How does a binder get a grip on a helical surface where leucines sit among arginines, glutamates and glutamines? The greasy side chains need to be covered, while their polar neighbors need either a partner or continued access to water. That is the problem posed by this site on a DUF1488 domain-containing protein from Burkholderiaceae, and the binder here is a nanobody.

Target sequence: MPLPSIYLTAPMASTDSEIWFSAFGFGWGYAAYALTPDTLREHLGAADTSHRQLLLAFELNRQRILRAVALCPLPLDGERVTLLPSDL

Starting nanobody: EVQLVESGGGLVQPGGSLTLSCAASGFTFSTYIMAWYRQAPGKKRELVAGITTDGNTVYADSVKGRFTISRDNAKNSVYLQMNSLRAEDTAVYYCAARDPYSTSESDDSDYWGQGTLVTVSS

In silico complex, binder last:
Amino acid sequence: MPLPSIYLTAPMASTDSEIWFSAFGFGWGYAAYALTPDTLREHLGAADTSHRQLLLAFELNRQRILRAVALCPLPLDGERVTLLPSDL
Amino acid sequence: EVQLVESGGGLVQPGGSLTLSCAASGFTFSTYIMAWYRQAPGKKRELVAGITTDGNTVYADSVKGRFTISRDNAKNSVYLQMNSLRAEDTAVYYCAARDPYSTSESDDSDYWGQGTLVTVSS
């Protein structure tokens, strides 16, 4: 099944060590997302919750994260959505 | 032309070991994050291990303590030592490279190898 043309922005680490990013695409839309440090450590390979490790885990899992975003309904309210381990 | 060429795959018994190698050419290897991914039949491709330019590593939980990623910048090569292999490790293993400073909007790695098959079977 082809995925829509969706792209992820560069991630940033919040002061709470969440990884914030957005997804966008022509014909798809725009939405803001977060991954928690626990999700990045327990499911995406980060060794600890340092920003360096969380960002590395994000970068090496971009394809998996993109697939999770593409399969979820586009959020309607503009609020940042926390991706859960069940979404990955 | 950029190439990533994997080798070392094969058939191995459970509990056995293999070393995968990936030889890189056509880009400045020392400035790229290198990683191994795998894809089993009917499953999504998943990260196995990654290594930064300065040696920082990540591992999937399923392989921690059993697999070790390493790199040799002088030989433009990245390795995956796989110990204590199990049937669930059966997959095609792919070498990949990503520029840590890429401004690309692509969510894929910059370069991919063709893959090497690892089969763990008694």
């Amino acid at each position: 099944m082809p995925l829509p043309s969706i792209y992820l922005t560069a991630p940033m680490a919040s002061t709470d060590s969440e990884i914030w990013f957005s997804a966008f695409g022509f014909g798809w839309g725009y939405a803001a997302y977060a991954l928690t440090p626990d999700t990045l450590r327990e499911h995406l390979g980060a060794a600890d919750t340092s920003h360096r490790q969380l960002l590395l885990a994000f970068e090496l899992n971009r394809q998996r994260i993109l697939r999770a975003v593409a399969l979820c309904p586009l959020p309607l309210d503009g609020e940042r959505v926390t991706l859960l381990p069940s979404d990955l | 032309e950029v190439q990533l060429v994997e080798s070392g795959g094969g058939l191995v018994q459970p509990g056995g070991s293999l070393t995968l190698s990936c030889a890189a050419s056509g880009f400045t290897f020392s400035t790229y994050i290198m990683a191994w991914y795998r894809q089993a039949p009917g499953k999504k491709r998943e990260l196995v291990a990654g290594i930064t330019t300065d040696g920082n590593t990540v591992y999937a939980d399923s392989v921690k303590g059993r697999f070790t990623i390493s790199r040799d910048n002088a030989k433009n090569s990245v390795y995956l030592q796989m110990n204590s292999l199990r049937a669930e490790d059966t997959a095609v293993y792919y070498c990949a490279a990503r520029d840590p400073y890429s401004t690309s909007e692509s969510d894929d790695s910059d370069y991919w190898g063709q893959g090497t098959l690892v089969t763990v079977s008694s």

Residues are numbered sequentially along each chain, without an antibody numbering scheme. All structures here are predicted, and every verdict on binding is computed from their interfaces, not measured. Each mutant is made from and compared with the working design, the best variant so far, which at first is the starting nanobody.

R98→G, in the binder's CDR3, is predicted to bind far worse. The arginine forms a salt bridge with target E59, although it also lies near the positive charge of target R62. Glycine removes both the attraction and the possible repulsion, and it loosens the backbone. The mutant has no reliable placement on the target, which suggests that the arginine gives more than it costs.

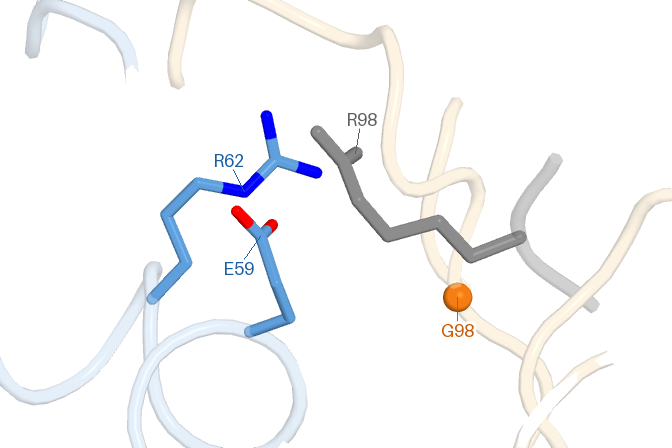
Binder mutation R98→G, with the old side chain in gray, the new residue in orange, and target E59 and R62 in blue. In every panel, a dashed line is a polar contact in that particular model; the text follows the consensus of the predictions, so the two can differ.

For I33→V in CDR1, the predicted effect is strongly negative. The isoleucine rests against L56 and L60, which lie a turn apart on a target helix. Valine is also branched and hydrophobic, just one carbon smaller, yet the modelled complex becomes uncertain. Covering these leucines may take the full reach of isoleucine.

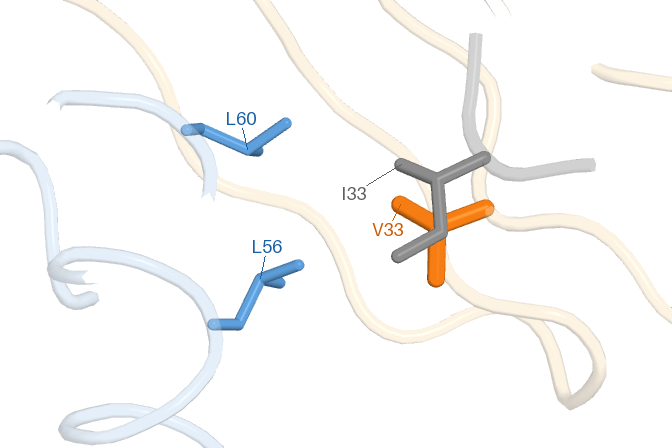
The binder's I33→V beside target L56 and L60.

D54→W, in CDR2, is expected to give a much weaker binder. The aspartate pairs with the charge of target R52. Tryptophan can stack against arginine in other settings, but it cannot supply a salt bridge, and no dependable arrangement emerges in which it makes up for the loss.

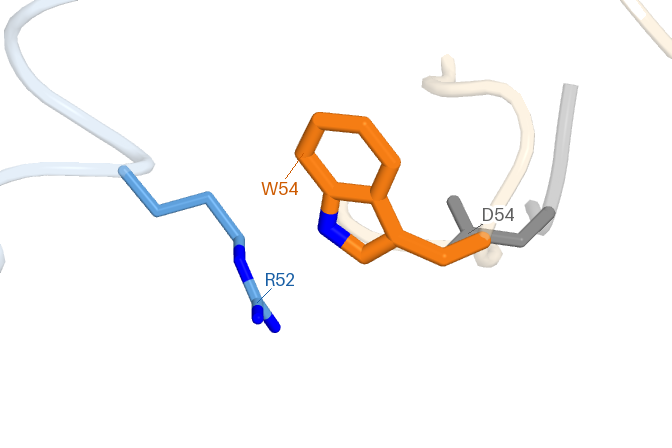
D54→W on the binder, shown with target R52.

Back in CDR3, R98→Y is heavily disfavored by the calculation. Tyrosine keeps a large side chain and can donate a hydrogen bond, but it has no positive charge to offer target E59. Its own contacts cannot be read from so uncertain a model, though bulk alone seems a poor substitute for the ion pair.

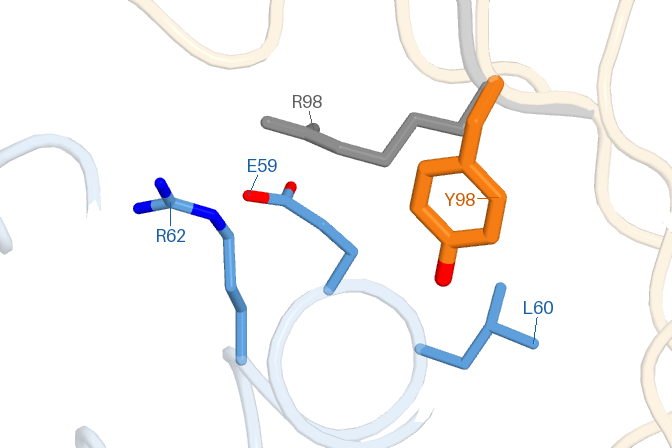
The R98→Y mutant laid onto the earlier design's pose, near target E59, L60 and R62.

The D54→G mutant is predicted to bind much worse. Glycine leaves target R52 without its carboxylate partner, and the nanobody's position is again in doubt. Since the smallest residue fares poorly just as the largest does, crowding alone is unlikely to explain the sensitivity of this position.

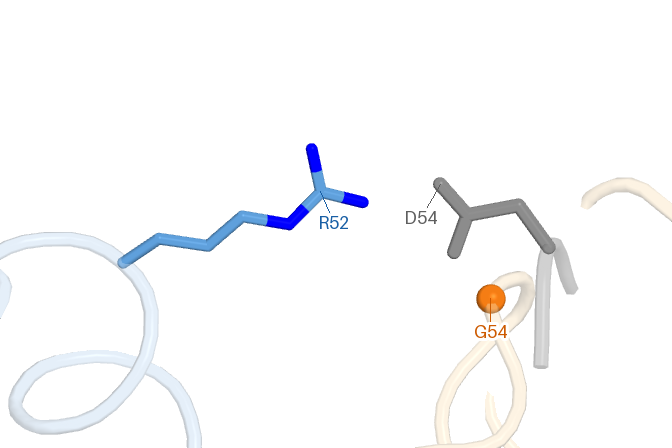
Binder mutation D54→G across from target R52.

D54→E has a large negative predicted effect. Glutamate retains the charge that aspartate presents to target R52, but carries it one methylene farther out, and no trustworthy complex results. Taken together, the substitutions here suggest that the position needs a negative charge at the particular distance aspartate provides.

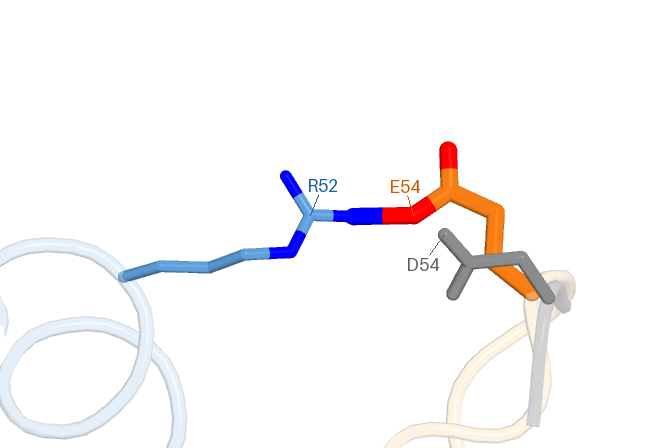
The binder's D54→E next to target R52.

With R98→A, the nanobody is expected to be a far weaker binder. The salt bridge to target E59 is no longer possible, and the model cannot place the binder with confidence. Alanine has neither the flexibility of glycine nor the bulk of tyrosine, so the simplest shared explanation is the loss of arginine's long, charged side chain.

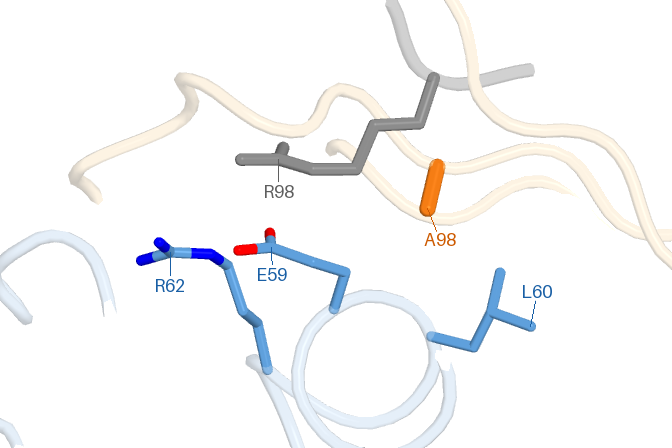
R98→A in the binder, with target E59, L60 and R62.

The calculation strongly disfavors V58→A in CDR2. Valine nestles against G45 in a target loop and L56 on the helix. Because glycine has no side chain, a neighbor can approach its backbone closely, and valine's methyl groups probably fill space there that alanine cannot. The mutant's binding geometry is left unresolved.

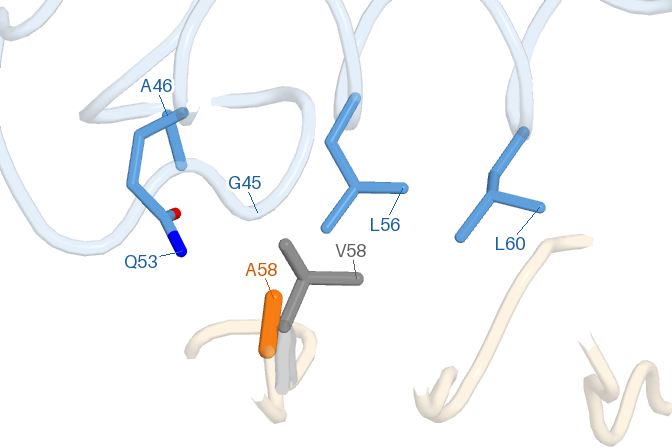
The V58→A mutant superimposed on the earlier design's pose, among target G45, A46, Q53, L56 and L60.

G50→R, also in CDR2, is predicted to bind far worse. The glycine only grazes target L60, which could mean either that there is room to grow or that the surfaces meet because no side chain is in the way. Arginine yields no reliable complex, plausibly because it pushes bulk and charge toward a hydrophobic contact.

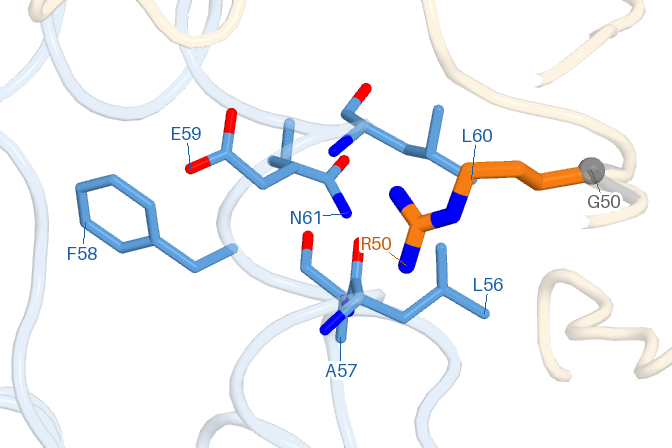
The G50→R mutant laid onto the earlier design's pose, facing target residues L56 through N61.

For N56→W in CDR2, the predicted effect is negative, though less severe than the preceding losses. The binder's asparagine lies against target R52 and hydrogen bonds to target Q53. Tryptophan offers more surface but cannot reproduce the geometry of a small amide. Losing that hydrogen bond is a reasonable guess at the cause, although the mutant's pose is too uncertain to confirm it.

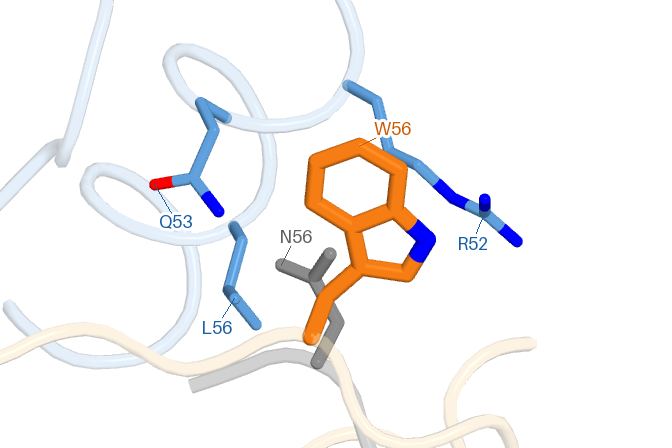
Binder mutation N56→W with target R52, Q53 and L56.

A35→F, at the end of CDR1, is expected to make a much weaker binder. Alanine makes only glancing contact with target L60. Phenylalanine is chemically a good companion for leucine, but its rigid ring needs space, and the lack of a well-defined complex suggests there is little to spare.

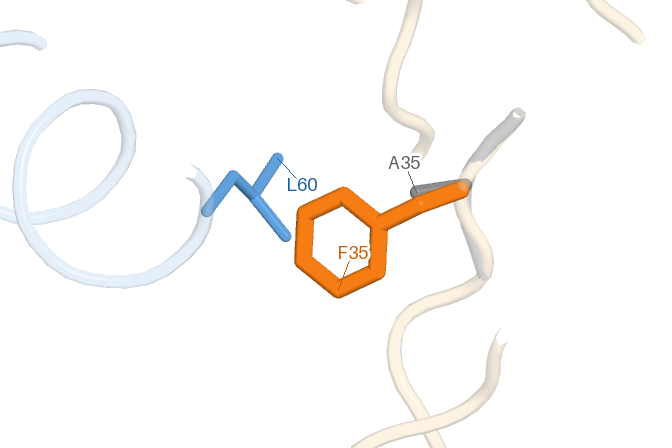
The A35→F mutant overlaid on the earlier design's pose, beside target L60.

A35→M is strongly disfavored by the calculation. Methionine can bend in ways a ring cannot, yet it too turns alanine's light contact with target L60 into an uncertain model. Size is the likely problem for both replacements. The working design is still the starting sequence.

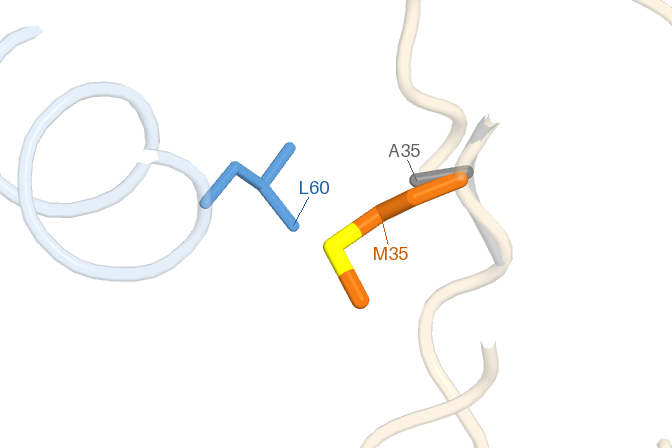
The A35→M mutant placed on the earlier design's pose, with target L60.

E105→T, in CDR3, is predicted to bind better. The glutamate leans on F24 in a target strand, whereas threonine brushes target Y7, L8, F24 and R62. Elsewhere, the binder's framework residue R45 gains a hydrogen bond to target Q63. The benefit may come from that bond, or from no longer holding a water-loving carboxylate against an aromatic ring. This mutant becomes the working design.

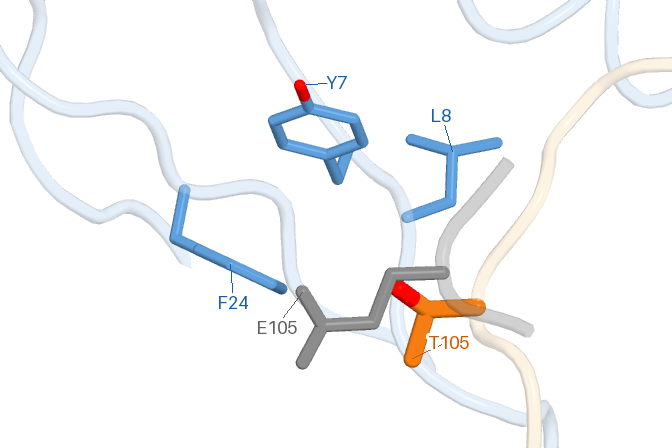
The binder's E105→T near target Y7, L8 and F24.

The predicted effect of D107→N, two residues along, is positive. In the working design, the aspartate sits against target R62 and L66. Asparagine keeps the L66 contact and hydrogen bonds to the backbone of target I6, while its own backbone bonds to target Q63. The bond from binder R45 to that glutamine is lost.

Asparagine has nearly the shape of aspartate, but its amide can donate a hydrogen bond to a backbone carbonyl, which a carboxylate cannot. That probably suits it to this target loop. The mutation is carried forward with E105→T.

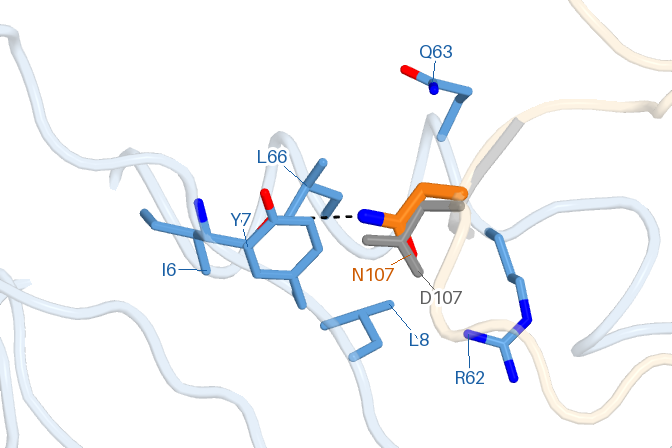
Binder mutation D107→N among target I6, Y7, L8, R62, Q63 and L66.

T52→N, in the binder's CDR2, is favored by the calculation. Both threonine and asparagine rest on target L56, so the visible differences lie elsewhere: binder V58 gains contact with target A57, and binder L47 loses contact with target N61. A small shift in how the nanobody sits is possible, but the contacts do not clearly explain the gain. The working design now carries T52→N/E105→T/D107→N.

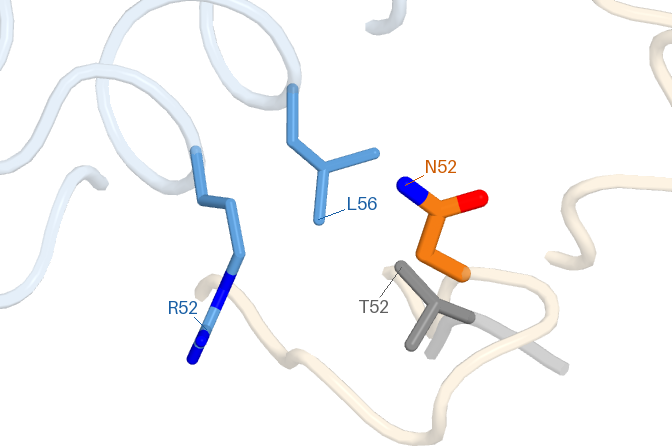
T52→N on the binder, next to target R52 and L56.

On this background, R98→S is predicted to bind far worse. Serine keeps no consistent contact with the target, so the salt bridge to E59 is gone. Binder V58 picks up target L60, but binder I33 loses that leucine, and binder N107 loses a hydrogen bond that it makes to the target's L8 backbone in the working design. The arginine may therefore help hold other parts of the interface in register, and it stays.

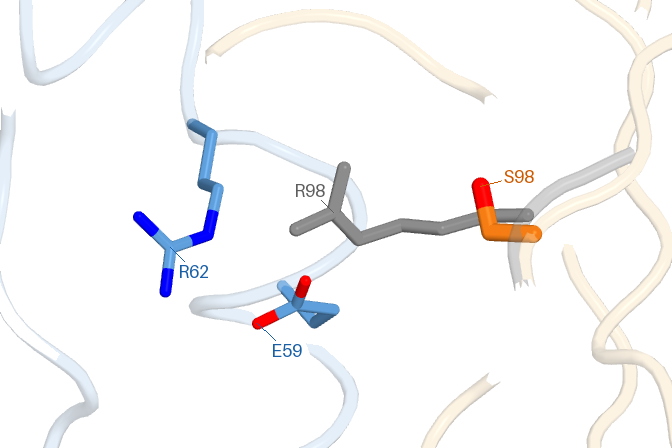
The binder's R98→S opposite target E59 and R62.

S104→R, in CDR3, leaves predicted binding about the same. Serine skims target L8, T9, A10 and R62, and arginine finds no lasting partner there. The long side chain probably stays in solvent, where it would neither add nor cost much. The working design keeps its serine.

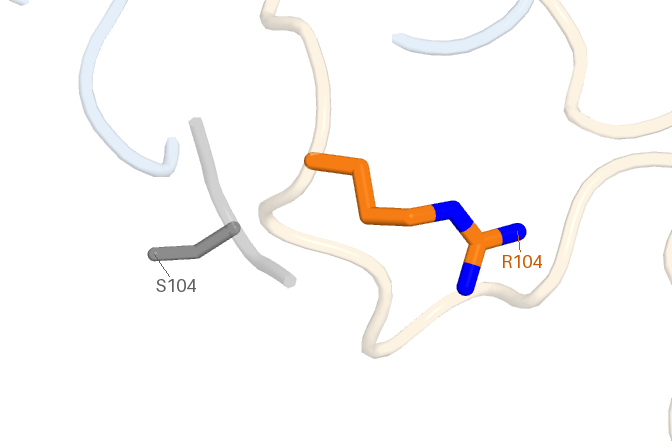
S104→R with the old binder laid onto the new pose, where no target residue is close enough to be drawn.

The best design of the series is T52→N/E105→T/D107→N. It is predicted to bind far better than the starting nanobody, and its interface is modelled with confidence.

Final nanobody: EVQLVESGGGLVQPGGSLTLSCAASGFTFSTYIMAWYRQAPGKKRELVAGINTDGNTVYADSVKGRFTISRDNAKNSVYLQMNSLRAEDTAVYYCAARDPYSTSTSNDSDYWGQGTLVTVSS

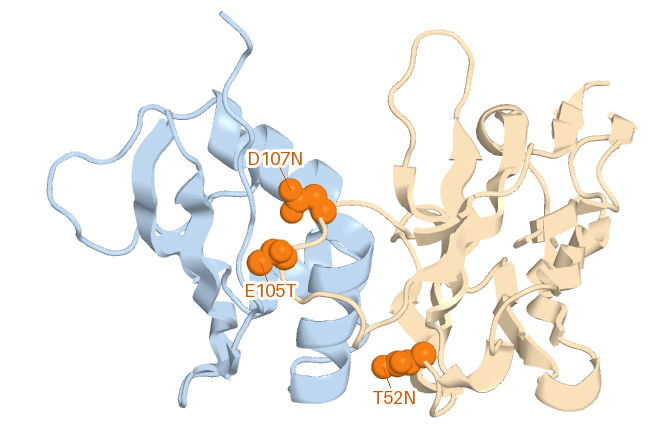
The whole final complex, with the target in pale blue, the binder in pale orange, and the side chains that differ from the start as orange spheres.

The predictions favor a binder that covers target L56 and L60 with closely fitted hydrophobic side chains. Binder I33, L47 and V58 do this job, with N52 also against L56 and Y37 hydrogen bonding to the backbone of L60. The fit appears tight in both directions: trimming binder I33 or V58 is strongly disfavored, and so is putting a large residue in place of A35 or G50. A light contact is no guarantee of spare room.

Around that patch, the calculation prefers polar partners of the right length. These are binder R98 for target E59, binder D54 for target R52, where even glutamate is a poor substitute, and the small amide of binder N56 for target Q53. In the final model, binder Y59 and K64 also hydrogen bond to the target backbone at G45 and A46, though neither is tested by mutation.

Where CDR3 meets the target's N-terminal loop and F24, the predictions favor compact neutral residues over acids: threonine at binder position 105 beside the ring, and asparagine at 107 to engage the backbone of target I6 and L8. They argue for keeping the charges that pair with target E59 and R52, and give no reason to add a charge where it has no partner.